The starting design is a nanobody that sits against a largely helical surface of uridine kinase from Bacillota, touching it with all three CDR loops and part of the framework.

Target sequence: MLNEPQSVFTGDADREIAARVNALLQTQERAILAIDGNCCAGKTTMAARLGELLGANVFHMDDYFLQPQMRTPERLSQPGGNVDVERFLHEALLPASRGEAAKVRRYDCHEDRLLAPVSVSPRRVIIVEGAYSLHPLLAPLYDIKVFCRIDPALQDARILTRNGADALEVFQTRWIPLENKYIEALDVLSQCDIVIDAVL

Starting nanobody: EVQLVESGGGLVQAGGSLGLSCSASGLTVSRYFMGWYRQAPGKQREFVARIFDDGDLRYADTVKGRFTISRDNAKNTVYLQMNSLKPEDTAVYYCSSVKFKSRGYWGQGTLVTVSS

Backbone model:
Amino acid sequence: MLNEPQSVFTGDADREIAARVNALLQTQERAILAIDGNCCAGKTTMAARLGELLGANVFHMDDYFLQPQMRTPERLSQPGGNVDVERFLHEALLPASRGEAAKVRRYDCHEDRLLAPVSVSPRRVIIVEGAYSLHPLLAPLYDIKVFCRIDPALQDARILTRNGADALEVFQTRWIPLENKYIEALDVLSQCDIVIDAVL
Amino acid sequence: EVQLVESGGGLVQAGGSLGLSCSASGLTVSRYFMGWYRQAPGKQREFVARIFDDGDLRYADTVKGRFTISRDNAKNTVYLQMNSLKPEDTAVYYCSSVKFKSRGYWGQGTLVTVSS
Repeated sequence: MLNEPQSVFTGDADREIAARVNALLQTQERAILAIDGNCCAGKTTMAARLGELLGANVFHMDDYFLQPQMRTPERLSQPGGNVDVERFLHEALLPASRGEAAKVRRYDCHEDRLLAPVSVSPRRVIIVEGAYSLHPLLAPLYDIKVFCRIDPALQDARILTRNGADALEVFQTRWIPLENKYIEALDVLSQCDIVIDAVL
Repeated sequence: EVQLVESGGGLVQAGGSLGLSCSASGLTVSRYFMGWYRQAPGKQREFVARIFDDGDLRYADTVKGRFTISRDNAKNTVYLQMNSLKPEDTAVYYCSSVKFKSRGYWGQGTLVTVSS
């Protein structure tokens, strides 16, 4: 019986998510899982674990950050506007959803350039991970939607440990406000089937 | 190899002004989130000012209206203009750089001493 109410877990939900993906694969060729959530809430590590467990292609929204020439005031004012969702949809998500090889160009934020195209062979399970994954252009393609949630104090502590004090200030003044605007404007949390609360 | 070199520190009387420079090599200041931090003796390093790649500015509440961060892309240099200086502004000032979400680079610092 499919779960209509939102399920809430503490720590992780890998077995439950894998069970739901495997159940879908009994009746459909492919399953697409989105993992959205707060910065430093464990999205990337969970996507890696599930990707290995399920034999999935994993796509990262940070590889599709908006290129500098696209960063107009109008674009950046939109909820989720700092991600190149159009390029992600056409280069990666649509081909993957059709069982086709995708030719993807990651955007390297450190070198400010698109990297050379890489062919990604199709797989039955696709994982999209990162903040902004549930952008309205992408959300209709997902079978399972997960939100990784974290208390602000724990989030700050994790960013400080991982990225240092200078980066924490940038997260607090730039990245977290942009993510929160997106989450609030599009009611992202309420769209998710599963919510996972981060623990120490 | 990335290097950030601060200069312009020194002794100044309270109420005075001082301009700091951060000369960068191995990175392009217009592509980084450049900033200034300071550390007074016996205290933790604290945020002072940030200039983002798109020109957006951020200041600590304690320096708003008195300090101005700017950059000169042609010289690959970031500046901190400090006006109405107070003894509480005495610290080693560090240039900071952040790229996207990653830890960046720090300079070695320049000492500013504000005498009463």

Residues are numbered sequentially along each chain, not by an antibody scheme. All structures and effects here are computed by a structural model: plausible, but not verified by measurement.

The nanobody's CDR3 lies against target F65, H110 and W175, among others, while its CDR1 places F33 on target V170 and W175. CDR2 forms salt bridges with target R71, E169 and R174, and the framework rests on target D166 and E169. This design is the current lead until a mutant improves on it.

## Mutant 1: K101N

Problem: What happens when CDR3's K101 becomes a shorter, neutral asparagine?

Solution: The mutant is predicted to bind much worse. K101 forms a salt bridge with target D62, hydrogen-bonds through its backbone to N163, and lies against F171 and W175. With asparagine, the model cannot place the nanobody reliably. The site probably needs lysine's combination of a long nonpolar stem and a charged tip.

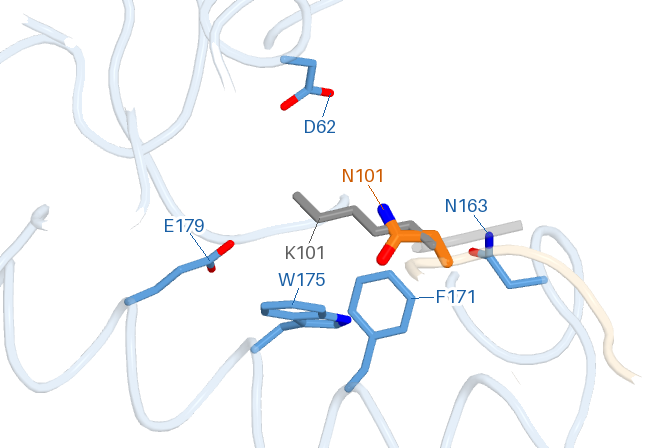
K101N near target D62, N163, F171 and W175, with the old side chain gray, the new one orange and target residues blue. The close-ups each come from a single predicted structure, whose polar contacts are dashed; the discussion ignores those that don't recur across predictions.

## Mutant 2: F33I

Problem: Can isoleucine stand in for F33 in CDR1?

Solution: F33I is predicted to be very harmful. The phenylalanine ring rests on target V170 and W175, and without it no dependable binding arrangement emerges. Isoleucine is also hydrophobic, so the ring's size and flat shape are probably what matter.

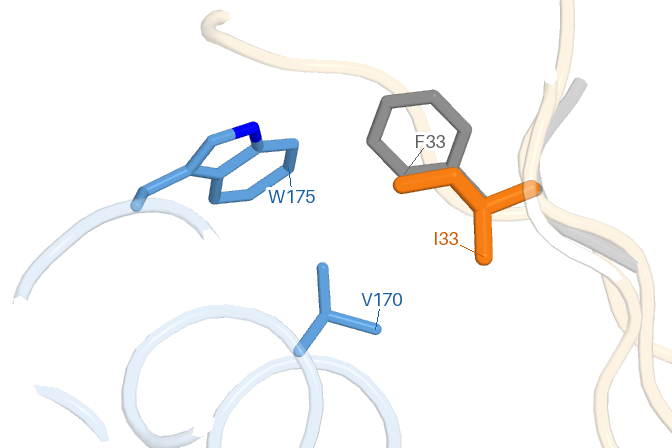
F33I beside target V170 and W175.

## Mutant 3: R103N

Problem: How does asparagine fare in place of CDR3's R103?

Solution: This mutant is predicted to bind worse. Arginine hydrogen-bonds to the backbone of target T161 and lies along N163 and G164. Asparagine only grazes this region, apparently too short to make the same bond.

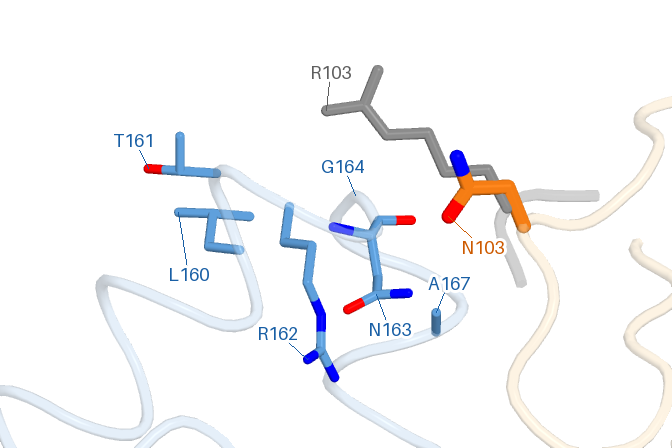
R103N with the target stretch from L160 to G164, and A167.

## Mutant 4: D54I

Problem: What follows from replacing the acidic D54 of CDR2 with isoleucine?

Solution: The substitution is predicted to be helpful. Aspartate forms a salt bridge with target R174, whereas isoleucine settles against target R71, P73 and L76. Covering this nonpolar patch seems to outweigh losing both that bridge and a hydrogen bond from binder S102 to target H110, perhaps because binder D56 still pairs with R174. This mutant becomes the current lead.

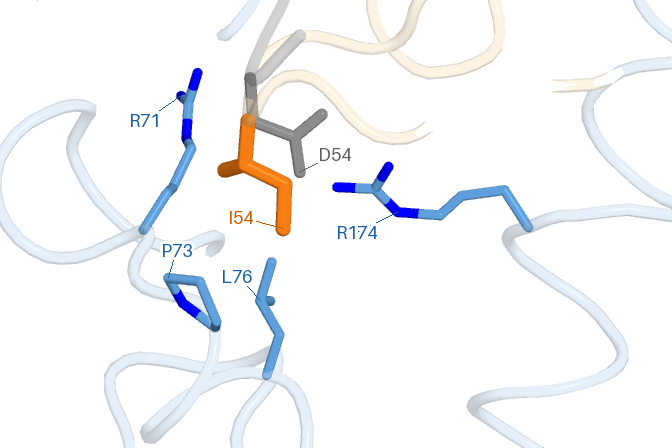
D54I among target R71, P73, L76 and R174.

## Mutant 5: Y105K

Problem: Does it matter if Y105 in CDR3 becomes lysine?

Solution: It does: the mutant is predicted to bind better. Tyrosine only brushes target H110, and lysine only brushes target D166, so direct contact explains little. However, binder S102 regains its hydrogen bond to H110, and the backbone of binder G104 gains one to D166. The benefit may come from a better-seated loop. The current lead now carries D54I + Y105K.

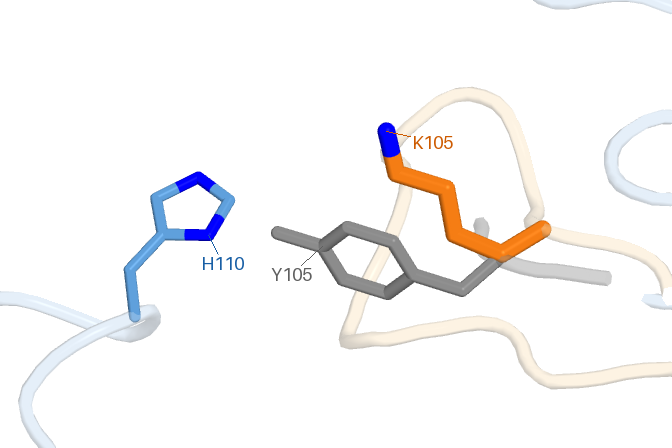
Y105K near target H110.

## Mutant 6: S96Y

Problem: What does a tyrosine do in place of the small S96 at the base of CDR3?

Solution: S96Y is predicted to be strongly harmful. Serine has only a glancing contact with target D166, and tyrosine has no more than that with E169. The nanobody shifts: framework Y37 loses its packing on D166 and its hydrogen bond to E169, and binder D53 loses its salt bridge with target R71. The ring is probably too bulky here.

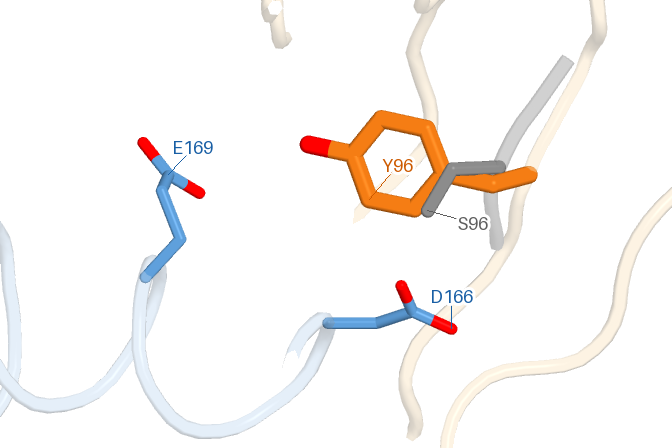
S96Y next to target D166 and E169.

## Mutant 7: R58Y

Problem: How does the design respond when CDR2's R58 becomes tyrosine?

Solution: With tyrosine, it is predicted to bind better. Arginine simply leans on target T173. Tyrosine keeps that contact and adds a hydrogen bond to the T173 backbone, its rigid ring plausibly holding the hydroxyl in position. The current lead becomes D54I + Y105K + R58Y.

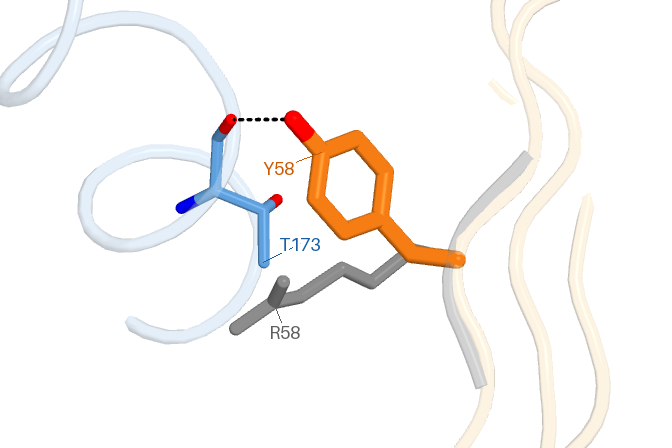
R58Y against target T173.

## Mutant 8: R50Y

Problem: What does the same exchange do at R50, also in CDR2?

Solution: Here it is predicted to be very harmful. R50 forms a salt bridge with target E169. Tyrosine instead lies against E169 and V170 and hydrogen-bonds to the backbone of D166, while binder Y37 moves its own hydrogen bond from E169 to that backbone. The new contacts apparently cannot compensate for depriving E169 of these polar partners.

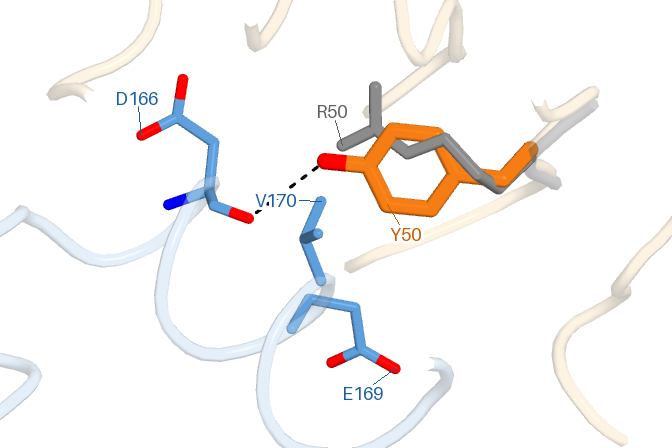
R50Y with target D166, E169 and V170.

## Mutant 9: I54L

Problem: Does swapping binder I54 for its isomer leucine make a difference?

Solution: Hardly any: the swap is predicted to be harmless. Leucine keeps the contact with target L76 but not those with R71 and P73, and binder Y37 stops packing against target E169. A hydrophobic side chain reaching L76 may be enough. The current lead keeps isoleucine.

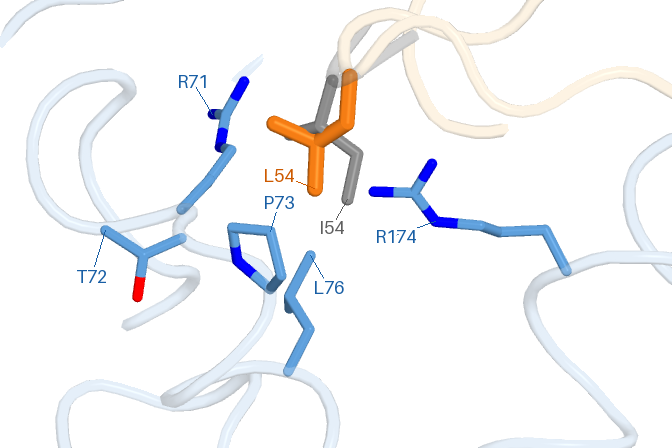
I54L near target R71, P73 and L76.

## Mutant 10: S96N

Problem: What if binder S96 becomes asparagine?

Solution: The mutant is predicted to bind about as well as the current lead. Where serine skims target D166, asparagine presses against it and forms a hydrogen bond, though binder Y37 loses its packing on target E169. A modest polar side chain seems to fit where tyrosine does not, but brings no net gain, so serine stays.

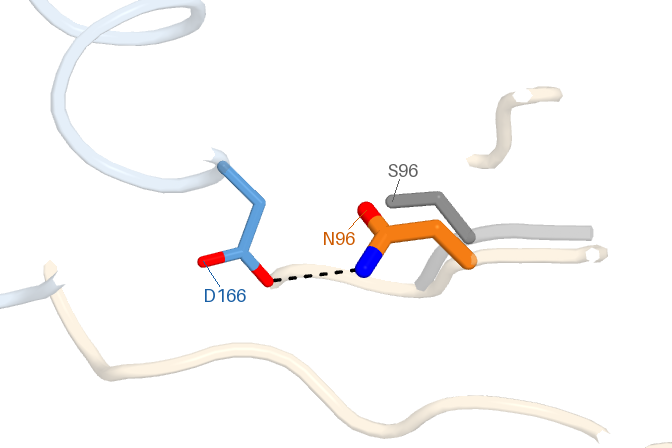
S96N beside target D166.

## Mutant 11: R50F

Problem: How does phenylalanine, a ring without a hydroxyl, perform in place of binder R50?

Solution: It is predicted to bind far worse. The ring rests on target E169 and T173, but the salt bridge to E169 disappears, as does the hydrogen bond from binder Y37 to E169. Both aromatic substitutions share these losses, suggesting that this glutamate needs a positive partner.

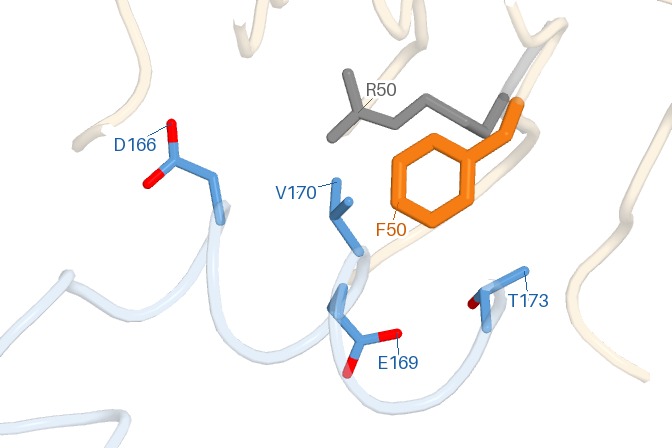
R50F among target D166, E169, V170 and T173.

## Mutant 12: F52N

Problem: What is the effect of a polar asparagine in place of CDR2's F52?

Solution: F52N is predicted to be severely harmful. Phenylalanine spans target V170, T173 and R174, while asparagine just grazes R174. Binder F33 and I54 pick up contacts with R174, and S96 bonds to target D166. But binder D53 and I54 lose their hold on target R71, and Y37 loses its bond to E169. The ring probably seats its neighbours as well as covering the helix.

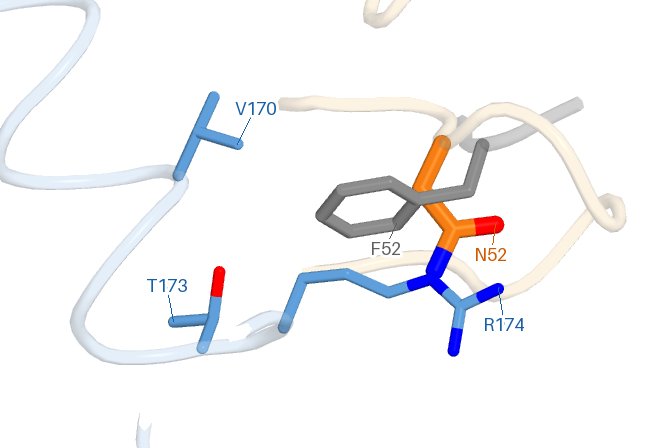
F52N facing target V170, T173 and R174.

## Mutant 13: G104A

Problem: What does adding a methyl group to CDR3's G104 do?

Solution: G104A is predicted to be harmless, though no improvement. Glycine's backbone hydrogen bond to target D166 gives way to alanine packing on the same residue. Binder Y37 and V98 lose some packing, and S102 loses its bond to target H110. The contacts do not explain why this costs so little. Glycine is retained.

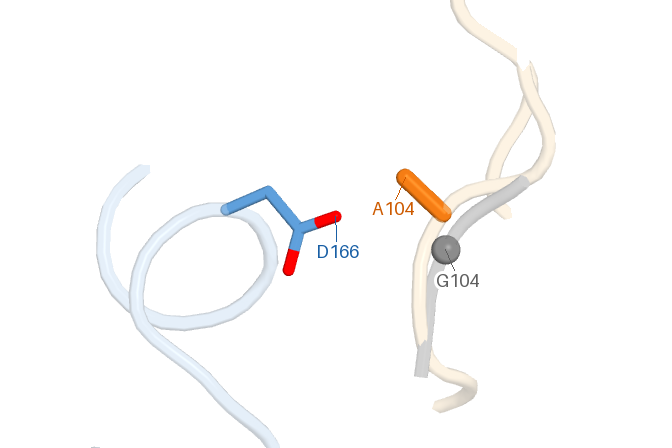
G104A next to target D166.

## Mutant 14: F52G

Problem: What happens if binder F52 loses its side chain altogether?

Solution: The glycine mutant is predicted to bind much worse. It makes no lasting contact where the ring covered target V170, T173 and R174. Binder F33 and R50 gain contacts along that helix, but Y37 lets go of target E169 and I54 of P73. As with asparagine, the neighbours seem unable to make up for the missing ring.

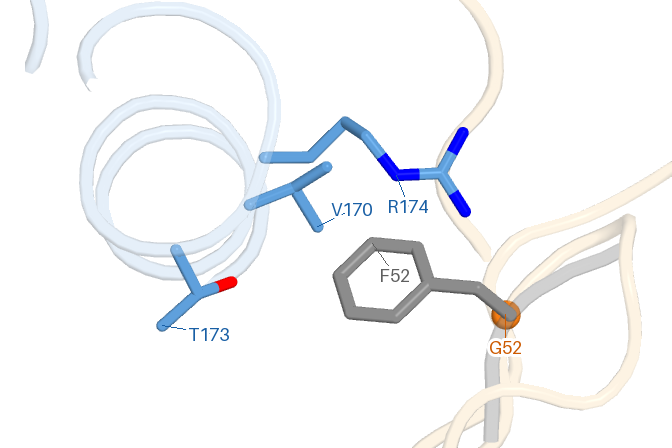
F52G with target V170, T173 and R174.

## Mutant 15: F33P

Problem: How does proline behave in place of binder F33?

Solution: The substitution is predicted to be highly harmful. Proline still touches target V170 but not W175. Binder R31, Y32 and R50 find new contacts, yet CDR3 loosens: F100 loses its backbone hydrogen bond to W175, K101 its packing on W175, and K99 its salt bridge with target D112. Together with F33I, this suggests that the aromatic ring supports the interface around W175.

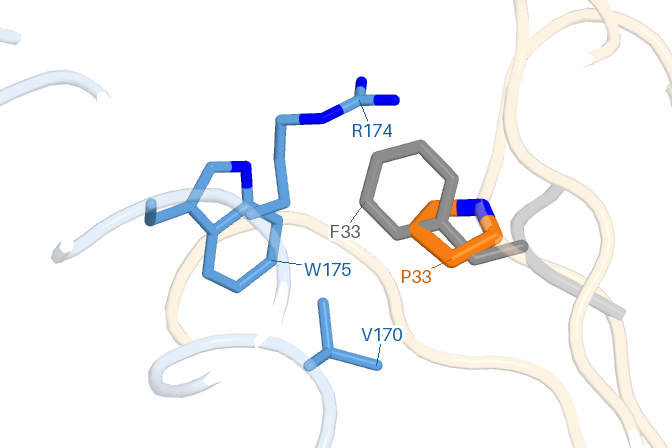
F33P near target V170, R174 and W175.

## Mutant 16: Y58Q

Problem: Can glutamine, another hydrogen-bonding residue, take over from binder Y58?

Solution: Y58Q is predicted to bind far worse. Glutamine still touches and hydrogen-bonds to target T173, but the bond to its backbone is gone. Binder R50 gains packing on target V170, while Y37 loses it on E169. These small changes do not fully explain so large a drop, though tyrosine's rigidity and backbone bond may both matter.

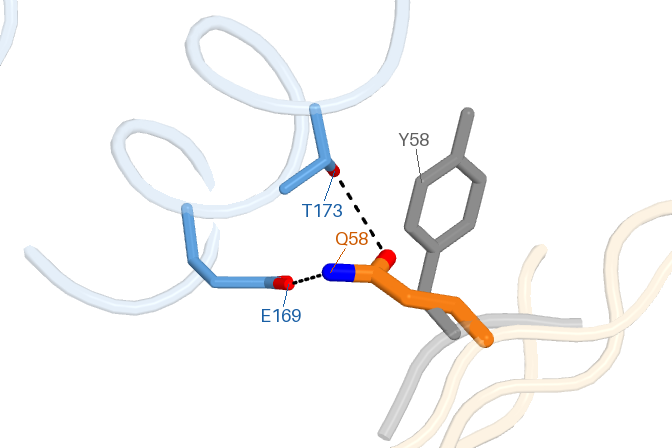
Y58Q beside target E169 and T173.

## Mutant 17: D56G

Problem: What comes of replacing CDR2's D56 with glycine?

Solution: The change is predicted to be harmful. Aspartate forms a salt bridge with target R174, whereas glycine has no stable contact. Binder I54 also slips off target P73, and new contacts from binder R50 to target V170 and from S96 to D166 do not make up the difference. Unlike the charge at position 54, this one appears worth keeping.

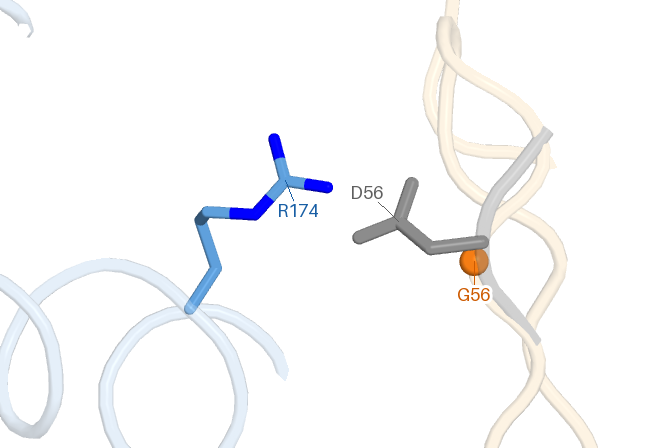
D56G near target R174.

## What this target wants

The best design carries D54I + R58Y + Y105K. It is predicted to bind far better than the starting nanobody, with a confidently modelled interface.

Final nanobody: EVQLVESGGGLVQAGGSLGLSCSASGLTVSRYFMGWYRQAPGKQREFVARIFDIGDLYYADTVKGRFTISRDNAKNTVYLQMNSLKPEDTAVYYCSSVKFKSRGKWGQGTLVTVSS

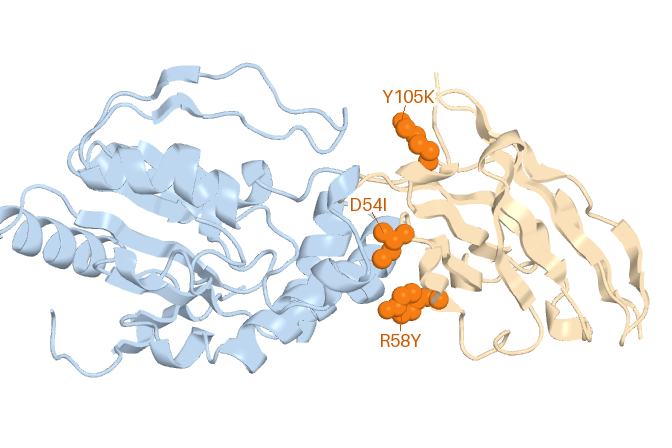
The final complex, with the target pale blue, the binder pale orange and the side chains that differ from the start as orange spheres.

The predictions favor aromatic rings at binder positions 33 and 52, covering the target surface from V170 to W175. Around them, they favor long, positive side chains: K101 reaching target D62, R50 paired with E169, and R103 bonding to the backbone near T161. Binder D56 supplies a negative partner for target R174.

Elsewhere on the binder, the predictions favor isoleucine or leucine at 54 against target L76, tyrosine at 58 bonding to the T173 backbone, and lysine over tyrosine at 105, probably for an indirect reason. Position 96 accepts serine or asparagine, and 104 accepts glycine or alanine.

They weigh against removing the rings at 33, 52 or 58, shortening K101, R103 or D56, exchanging R50 for an aromatic residue, and crowding position 96.